The target was the anti-sigma factor antagonist from a Chloroflexota bacterium.

Target sequence: MELNIREYKRANVVRVTGRVDASVAPKFEEALQQQVEGGHAHLILEMDGTDYISSAGVRALISAQKALKAKGGAVLLAQPSSRVKEVLDIAGLDALFQTFADTEAALGSV

Starting nanobody, numbered sequentially like the target: DVQLQASGGGSVQAGGSLRLSCVASQNILNFLSMGWYRQVPGSQRERVALIADDLTKYAGSVEGRFTISRDNAKNSIYLQMNNLKPEDSAVYYCRAGSVNGYWGQGTQVTVSS

Co-folded model of the target and the binder:
């Protein structure tokens, strides 16, 4: 799992590459919570290169969403891979996160 | 193996209320989400309400009228349905989502004008 973080005026953007499996899920959650604790209410996740996400990784997304909703914001998914979309659909969570065709669209919404 | 038992359906006049219950065979904290879906014959199931941790989401057609809730001690979720309309008539299913999706057997809701 590789994370690349970019800051924009109204959001942080995190590119999530590879596998968010159970072994790295704690590090993934920590990285998301650090962005939540920053000044922005919106967090954009670029997930076109995310090959897999575990239930622990999905719980990290839910936790970030809960914290950002309390600040009037949200987690936004940019270009989620077909595997990420499938995992969220099976988990019944596809409507919980707003998705966008690309990062520019997600940035334009905030 | 996960079993979900939905109950509380019935017939009611428009403007009435019903409360659906769904009991899971295991600790509901093991699921990433739970929710209520409904289906009329010939259509796909539509999501009505979703609960994940403290987060809730509703279909636009039921927002403000329906409330999903959870009781962890009873391994149950509920759907309080107020101001019912004939278009709410459907078979209602509860669902638990994890690495797999699990469905309960449906309970019929019939709203007469």
């Amino acid at each position: 799992m590789e994370l690349n973080i970019r800051e924009y005026k109204r959001a942080n953007v995190v590119r999530v590459t590879g596998r968010v499996d159970a072994s790295v899920a704690p590090k993934f959650e920590e990285a998301l919570q650090q962005q939540v604790e920053g000044g922005h209410a919106h967090l954009i996740l670029e997930m076109d290169g995310t090959d897999y996400i575990s239930s622990a990784g999905v719980r990290a997304l839910i936790s970030a969403q809960k914290a950002l909703k309390a600040k009037g914001g949200a987690v936004l998914l940019a270009q989620p891979s077909s595997r990420v979309k499938e995992v969220l659909d099976i988990a019944g969570l596809d409507a919980l996160f707003q998705t966008f065709a690309d990062t520019e669209a997600a940035l334009g919404s905030v | 193996d996960v079993q979900l038992q939905a109950s509380g359906g019935g017939s009611v006049q428009a403007g009435g209320s019903l409360r659906l219950s769904c009991v899971a065979s295991q600790n509901i904290l093991n699921f990433l989400s739970m929710g209520w879906y409904r289906q009329v014959p010939g259509s796909q199931r539509e999501r009505v309400a979703l609960i994940a941790d403290d987060l809730t989401k509703y279909a636009g057609s039921v927002e403000g009228r329906f409330t999903i809730s959870r009781d962890n001690a009873k391994n149950s979720i509920y759907l309080q349905m107020n101001n019912l309309k004939p278009e709410d008539s459907a078979v209602y299913y509860c669902r638990a989502g994890s690495v797999n999706g699990y469905w309960g057997q449906g309970t019929q809701v019939t709203v007469s004008s």

All structures and effects on binding here came from computation, and none was measured.

The first step, N100I, was predicted to improve binding. Binder position 100 in CDR3 only grazed the target's Ile90, as either Asn or Ile. A nonpolar side chain might suit that neighbor, but the contacts did not explain the gain. This variant became the parent sequence.

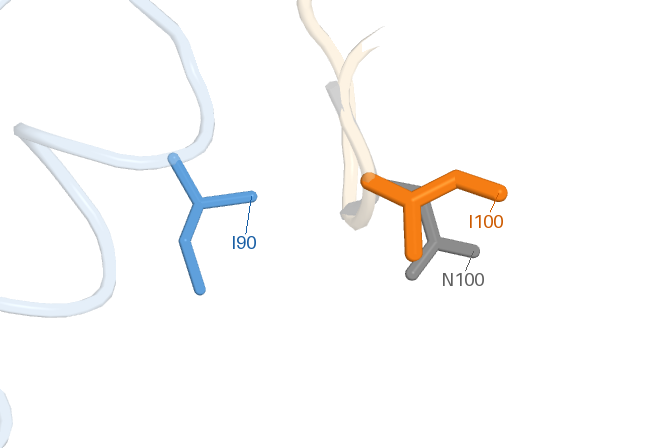
N100I beside target Ile90, with the old side chain gray, the new one orange and the target blue. These views use one predicted model apiece and draw its polar contacts as dashes; a bond that most other predictions lack is treated as absent in the text.

L50Y+K57G, both in CDR2, scored level with the parent sequence and was not kept. Tyr50 reached target Ala95 as well as Leu96, which Leu50 had already touched, while Gly57 gave up the lysine's hydrogen bond to the Ala95 backbone. The gain and loss may have canceled.

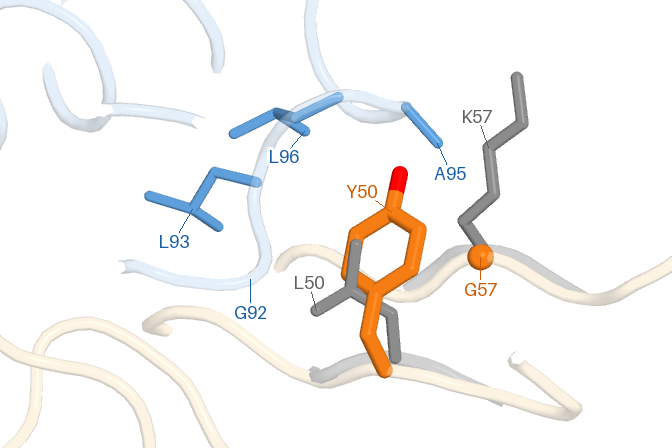
L50Y+K57G with target Gly92, Leu93, Ala95 and Leu96.

S33K+A52L+D53E+L55S was expected to reduce affinity sharply. No reliable bound structure emerged. In the parent sequence, Ser33 had hydrogen-bonded to the target's Ala91 backbone, Ala52 had rested on Ile62, Asp53 had paired with Lys66, and Leu55 had covered Gln65, Lys66, Lys69 and Leu96. Crowding at the two small positions or lost packing at 55 could have been responsible.

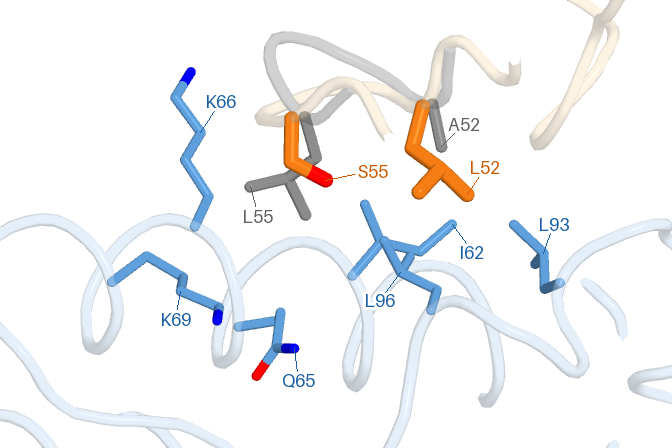
L55S and A52L overlaid on the parent's pose, near target Ile62, Lys66 and Leu96.

A52S+R95Y+I100V+G101P fell far below the parent sequence in score. Ser52 loosened the contact with target Ile62. In CDR3, Tyr95 kept the arginine's hydrogen bond to the target's Ile90 backbone, added one to Gly92 and leaned on Ala91, while Val100 and Pro101 stayed peripheral. The new contacts brought no net benefit, and no single swap could be blamed.

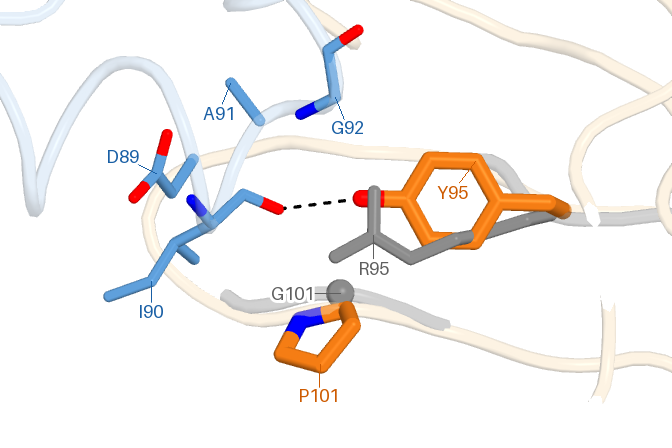
R95Y and G101P near target Ile90, Ala91 and Gly92.

D54V left predicted binding essentially unchanged and was not adopted. Valine in this CDR2 position still lay against target Lys66 but could not form the aspartate's salt bridge. That bridge seemed dispensable here, perhaps because the binder's Asp53 also paired with the lysine.

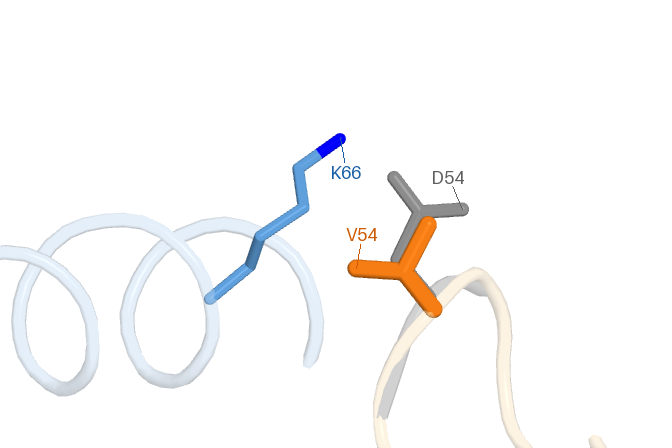
D54V beside target Lys66.

L32T was predicted to impair binding severely. The binder's Leu32 in CDR1 had nestled among target Ser55, Val58, Arg59 and Ala91, and the shorter, more polar threonine no longer reached Ala91. As a lone swap, this was good evidence that the site needed leucine's reach and nonpolar surface.

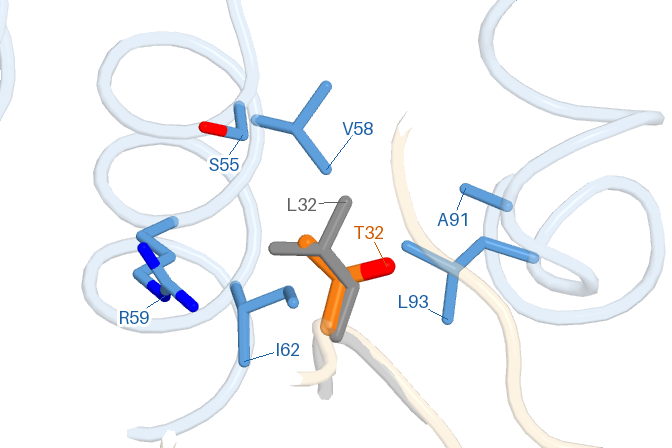
L32T among target Ser55, Val58, Arg59 and Ala91.

With L55D+V99A, affinity was expected to drop. Asp55 formed a salt bridge with target Lys69 and kept Leu96, but lost the leucine's packing against Gln65 and Lys66. Position 99 in CDR3 only skimmed the target either way. An exposed charge pair was probably a poor trade for broad packing, although V99A may have contributed.

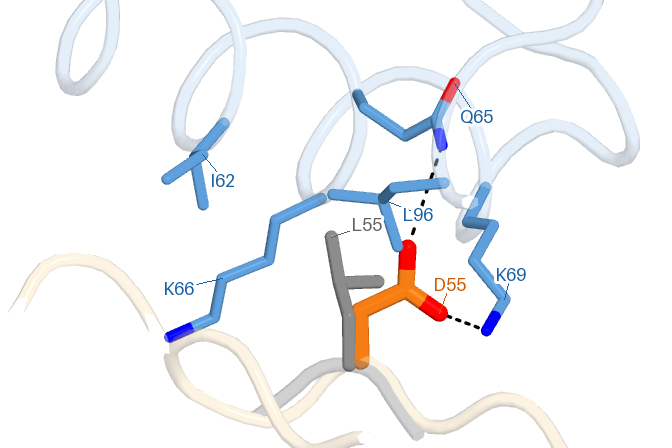
L55D with target Gln65, Lys66, Lys69 and Leu96.

The CDR1 pair L29D+S33G scored above the parent sequence and replaced it. Asp29 retained the backbone hydrogen bond to target Arg59 and put a negative charge nearby. Gly33 surrendered serine's hydrogen bond to target Ala91 and most of its contact with Leu93. Elsewhere, the binder's Leu50 gained target Ala95, and its Asn30 lost a backbone bond to Arg59. Better electrostatics or a resettled loop might have outweighed the losses, but the swaps were not separated.

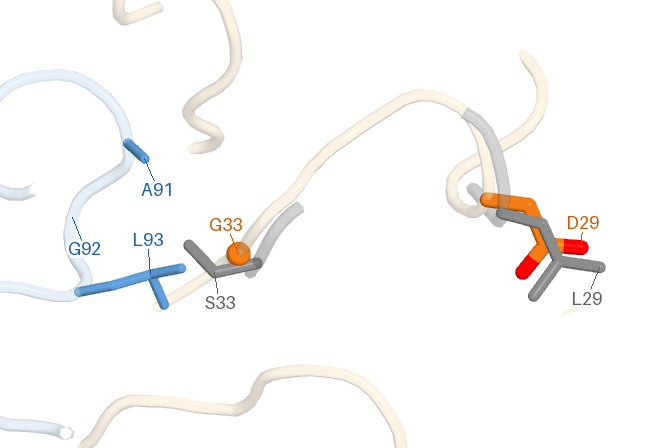
S33G and L29D, with target Ala91, Gly92 and Leu93.

L55F+K57Y was predicted to impair binding greatly. Phe55 added target Ile62 and Lys69 to the leucine's contacts, and Tyr57 pressed on Ala95, which Lys57 had only brushed. Neighboring contacts shifted too, with the binder's Leu50 moving from target Ala95 to Gly92. The two rings touched more of the target but may have disturbed the seating of CDR2.

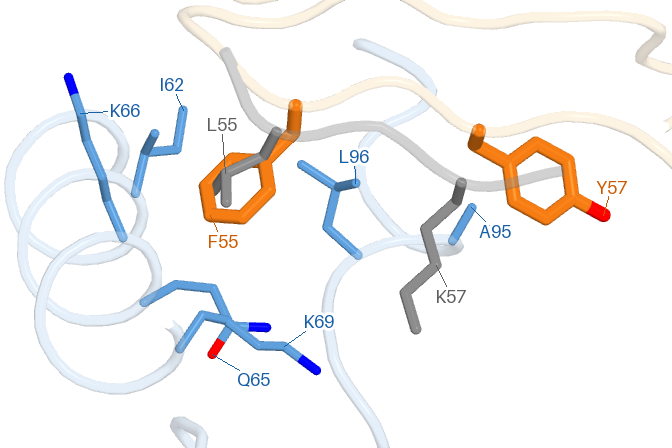
L55F+K57Y against target Ile62, Lys66, Lys69, Ala95 and Leu96.

D29W+L32H+L55K+S98W was expected to reduce affinity drastically. The complex could not be modeled with confidence. Both well-packed binder leucines had become polar, with Lys55 placed where it might repel target Lys66 and Lys69. Either change was a plausible cause, as was the bulk of two tryptophans.

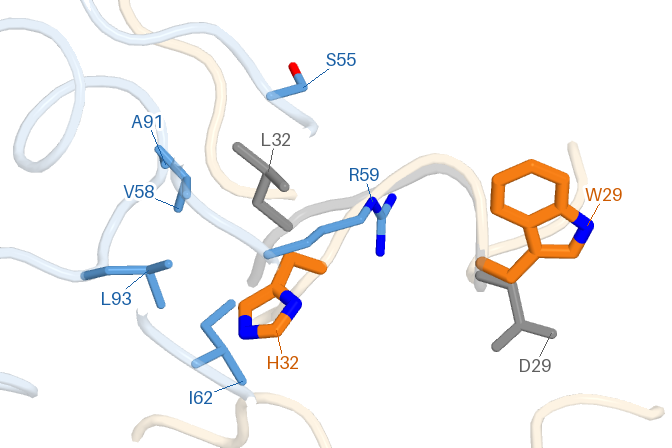
L32H and D29W superimposed on the parent's pose, with target Val58, Arg59 and Ala91.

N30D+G101Y made no appreciable difference to the score, so the parent sequence stayed. Asp30, like the asparagine, was only in light contact with target Arg59. Tyr101 lay against target Ile90, which glycine had hardly reached, and the binder's Arg95 gained a hydrogen bond to the target's Asp89 backbone. These additions were tolerated without evident benefit.

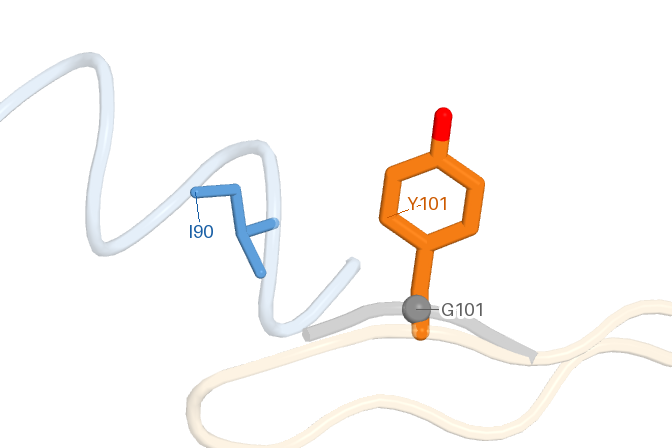
G101Y beside target Ile90.

D29Y+L32F+G33S+G97S scored far below the parent sequence. Ser33 and Ser97 made hydrogen bonds to the backbones of target Ala91 and Ile90 respectively, and Tyr29 kept the backbone bond to Arg59. However, Phe32 lost leucine's contact with Arg59, and the binder's Leu50 lost target Ala95. A poorly fitting ring at 32 or the missing charge at 29 might have outweighed the new bonds.

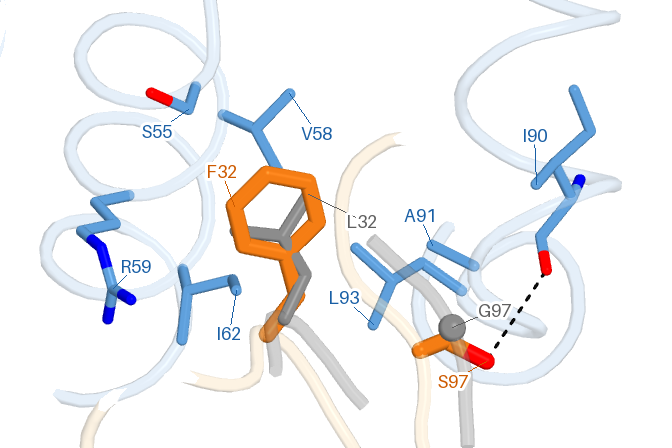
L32F and G97S with target Val58, Arg59, Ile90 and Ala91.

For G33N+D53L, the prediction was heavily impaired binding. Asn33 hydrogen-bonded to the target's Ala91 backbone and met Leu93, while Leu53 exchanged the salt bridge with Lys66 for packing on Ile62. The binder's Asn30 and Arg95 gained hydrogen bonds, but its Leu32 slid from target Ala91 to Leu93. The lost charge pair and the displaced leucine were both reasonable suspects.

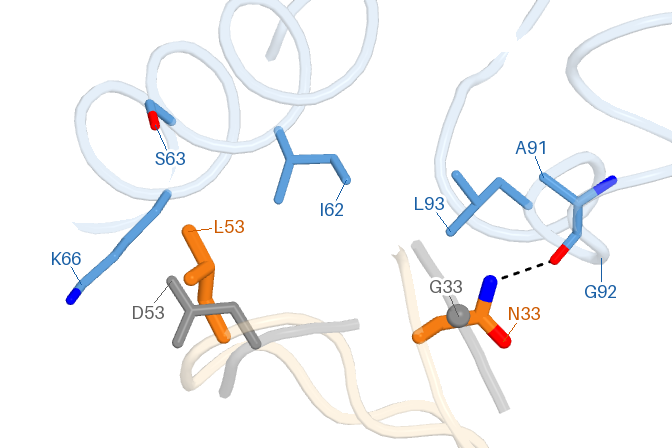
G33N+D53L near target Ile62, Lys66, Ala91 and Leu93.

D29N+G33S+L55I+I100N was expected to reduce affinity by a wide margin. It yielded no dependable binding geometry. Conservative as they looked, the swaps removed a charge near target Arg59, moved the branch point of the side chain facing Gln65, Lys66 and Leu96, and undid two earlier substitutions. Their individual effects could not be resolved.

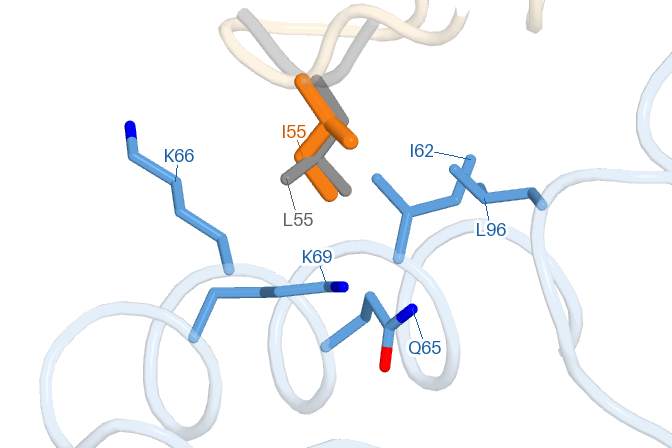
L55I with target Gln65, Lys66 and Leu96.

F31L+D54V landed far below the parent sequence in score. Val54 again kept its packing on target Lys66 without the salt bridge. Binder position 31 stayed at the fringe of target Arg59, and Asn30 even regained its backbone bond. The contacts did not account for so large a drop. Since D54V had been neutral earlier, Phe31 may have supported CDR1, or the bridge may have mattered more in this parent.

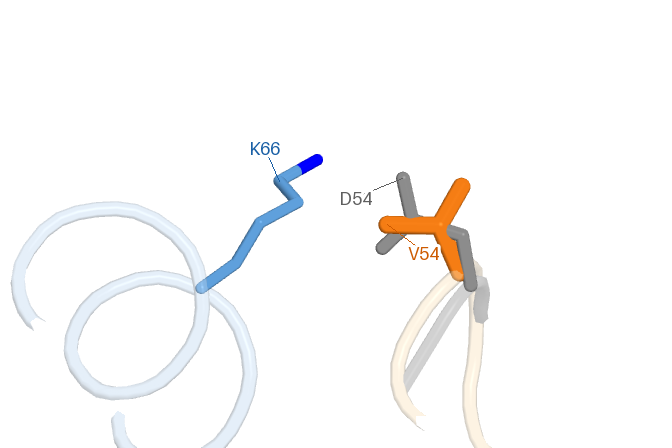
D54V next to target Lys66.

D54Y alone was predicted to impair binding severely. No trustworthy complex was obtained. Tyrosine removed the salt bridge to target Lys66, as valine had, but also brought a large ring up to the helix. Its bulk may therefore have added to any cost of losing the charge.

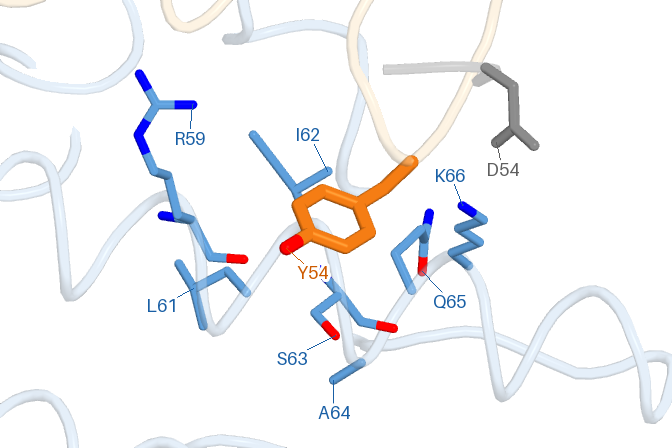
D54Y overlaid on the parent's pose, near target Ile62, Gln65 and Lys66.

N30D+L32V+L50Y+S98L scored far below the parent sequence. Its placement on the target was uncertain. N30D and L50Y had each appeared in neutral pairs, so suspicion fell more on Val32, short and branched like threonine, or on the larger Leu98 near target Ile90 and Ala91.

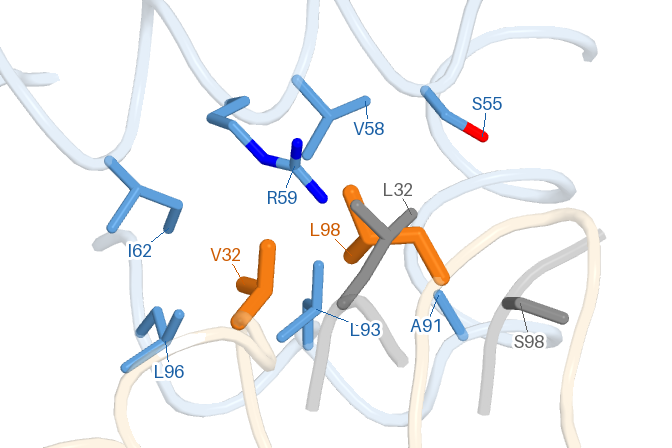
L32V and S98L with target Val58, Arg59, Ala91 and Leu93.

D29E+N30D+I100N+G101Y was expected to enhance affinity and became the parent sequence. Glu29 kept the backbone hydrogen bond to target Arg59, and Asp30 added another. Asn100 and Tyr101 only grazed target Ile90. The binder's Asp53 now also packed against target Lys66, and its Arg95 reached the Asp89 backbone. Two acids near the arginine were chemically sensible, though neither formed a salt bridge. Because N30D+G101Y had been neutral, the gain probably involved D29E, I100N or the combination.

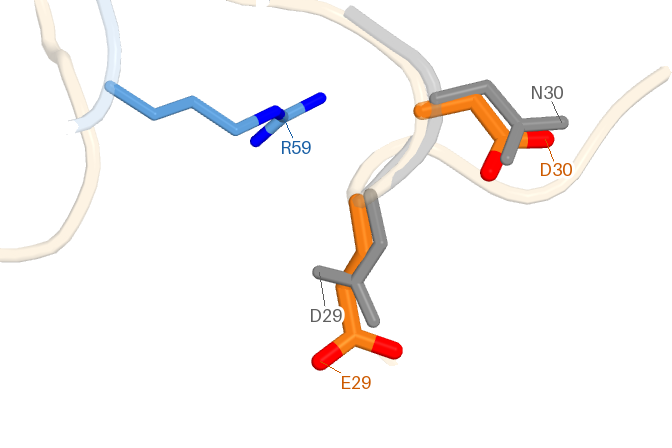
D29E and N30D beside target Arg59.

E29D+L32M+L50Y+G97R was predicted to impair binding badly and was discarded. The bound arrangement could not be established. Flexible methionine replaced the leucine seated between target Val58 and Ala91, and a long arginine replaced glycine close to Ile90. Poorer packing or crowding could have explained the result.

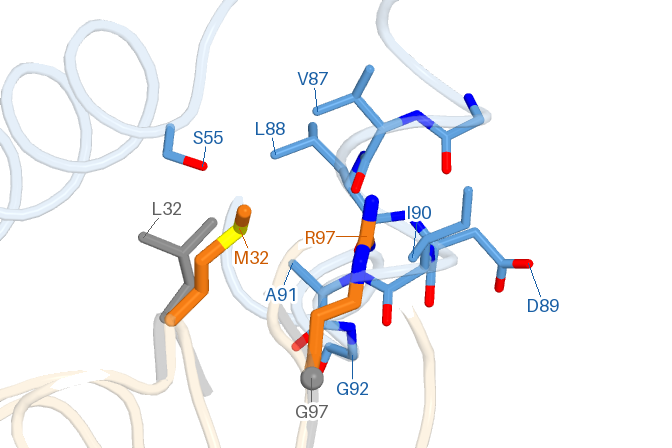
L32M and G97R laid onto the parent's pose, near target Ser55, Ile90 and Ala91.

The best design was thus the one made by D29E+N30D+I100N+G101Y. It scored far above the start and had a confidently predicted interface. Its net changes were L29E+N30D+S33G+G101Y, with position 100 back at asparagine.

Final sequence: DVQLQASGGGSVQAGGSLRLSCVASQNIEDFLGMGWYRQVPGSQRERVALIADDLTKYAGSVEGRFTISRDNAKNSIYLQMNNLKPEDSAVYYCRAGSVNYYWGQGTQVTVSS

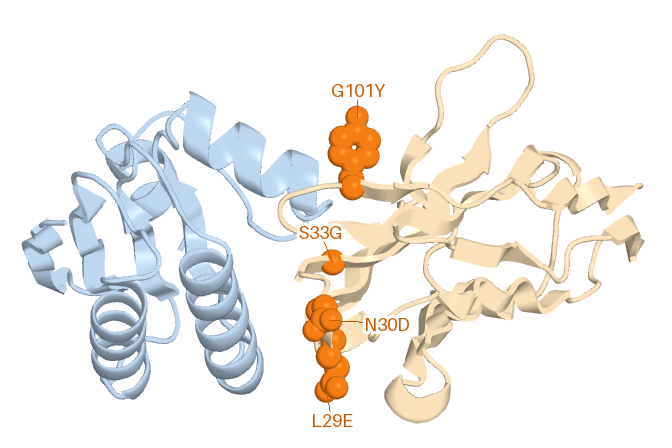
The final complex, with the target pale blue, the binder pale orange and side chains that differ from the start as orange spheres.

The predictions favored leucine at binder position 32, filling the site formed by target Ser55, Val58, Arg59 and Ala91. They also favored Leu55 across target Gln65, Lys66 and Leu96. Every variant that replaced either leucine scored lower, although only L32T was tested alone. The binder's Leu50 and Lys57 completed the packing around target Ala95 and Leu96 and seemed more tolerant.

Around that packing, the preferred binder had acids facing the target's basic residues: Glu29 and Asp30 near Arg59, bonded through the backbone, and Asp53 and Asp54 paired with Lys66. Its framework Arg47, never varied, formed a salt bridge with target Asp94, and its Arg95 hydrogen-bonded to the backbone of target Asp89 and Ile90. Glycine at binder position 33 and the original Phe31 were also part of the best combination. The predictions argued against a shorter polar residue at 32, a bulky ring at 54, and trading established leucine packing for extra contacts, which often accompanied a lower score.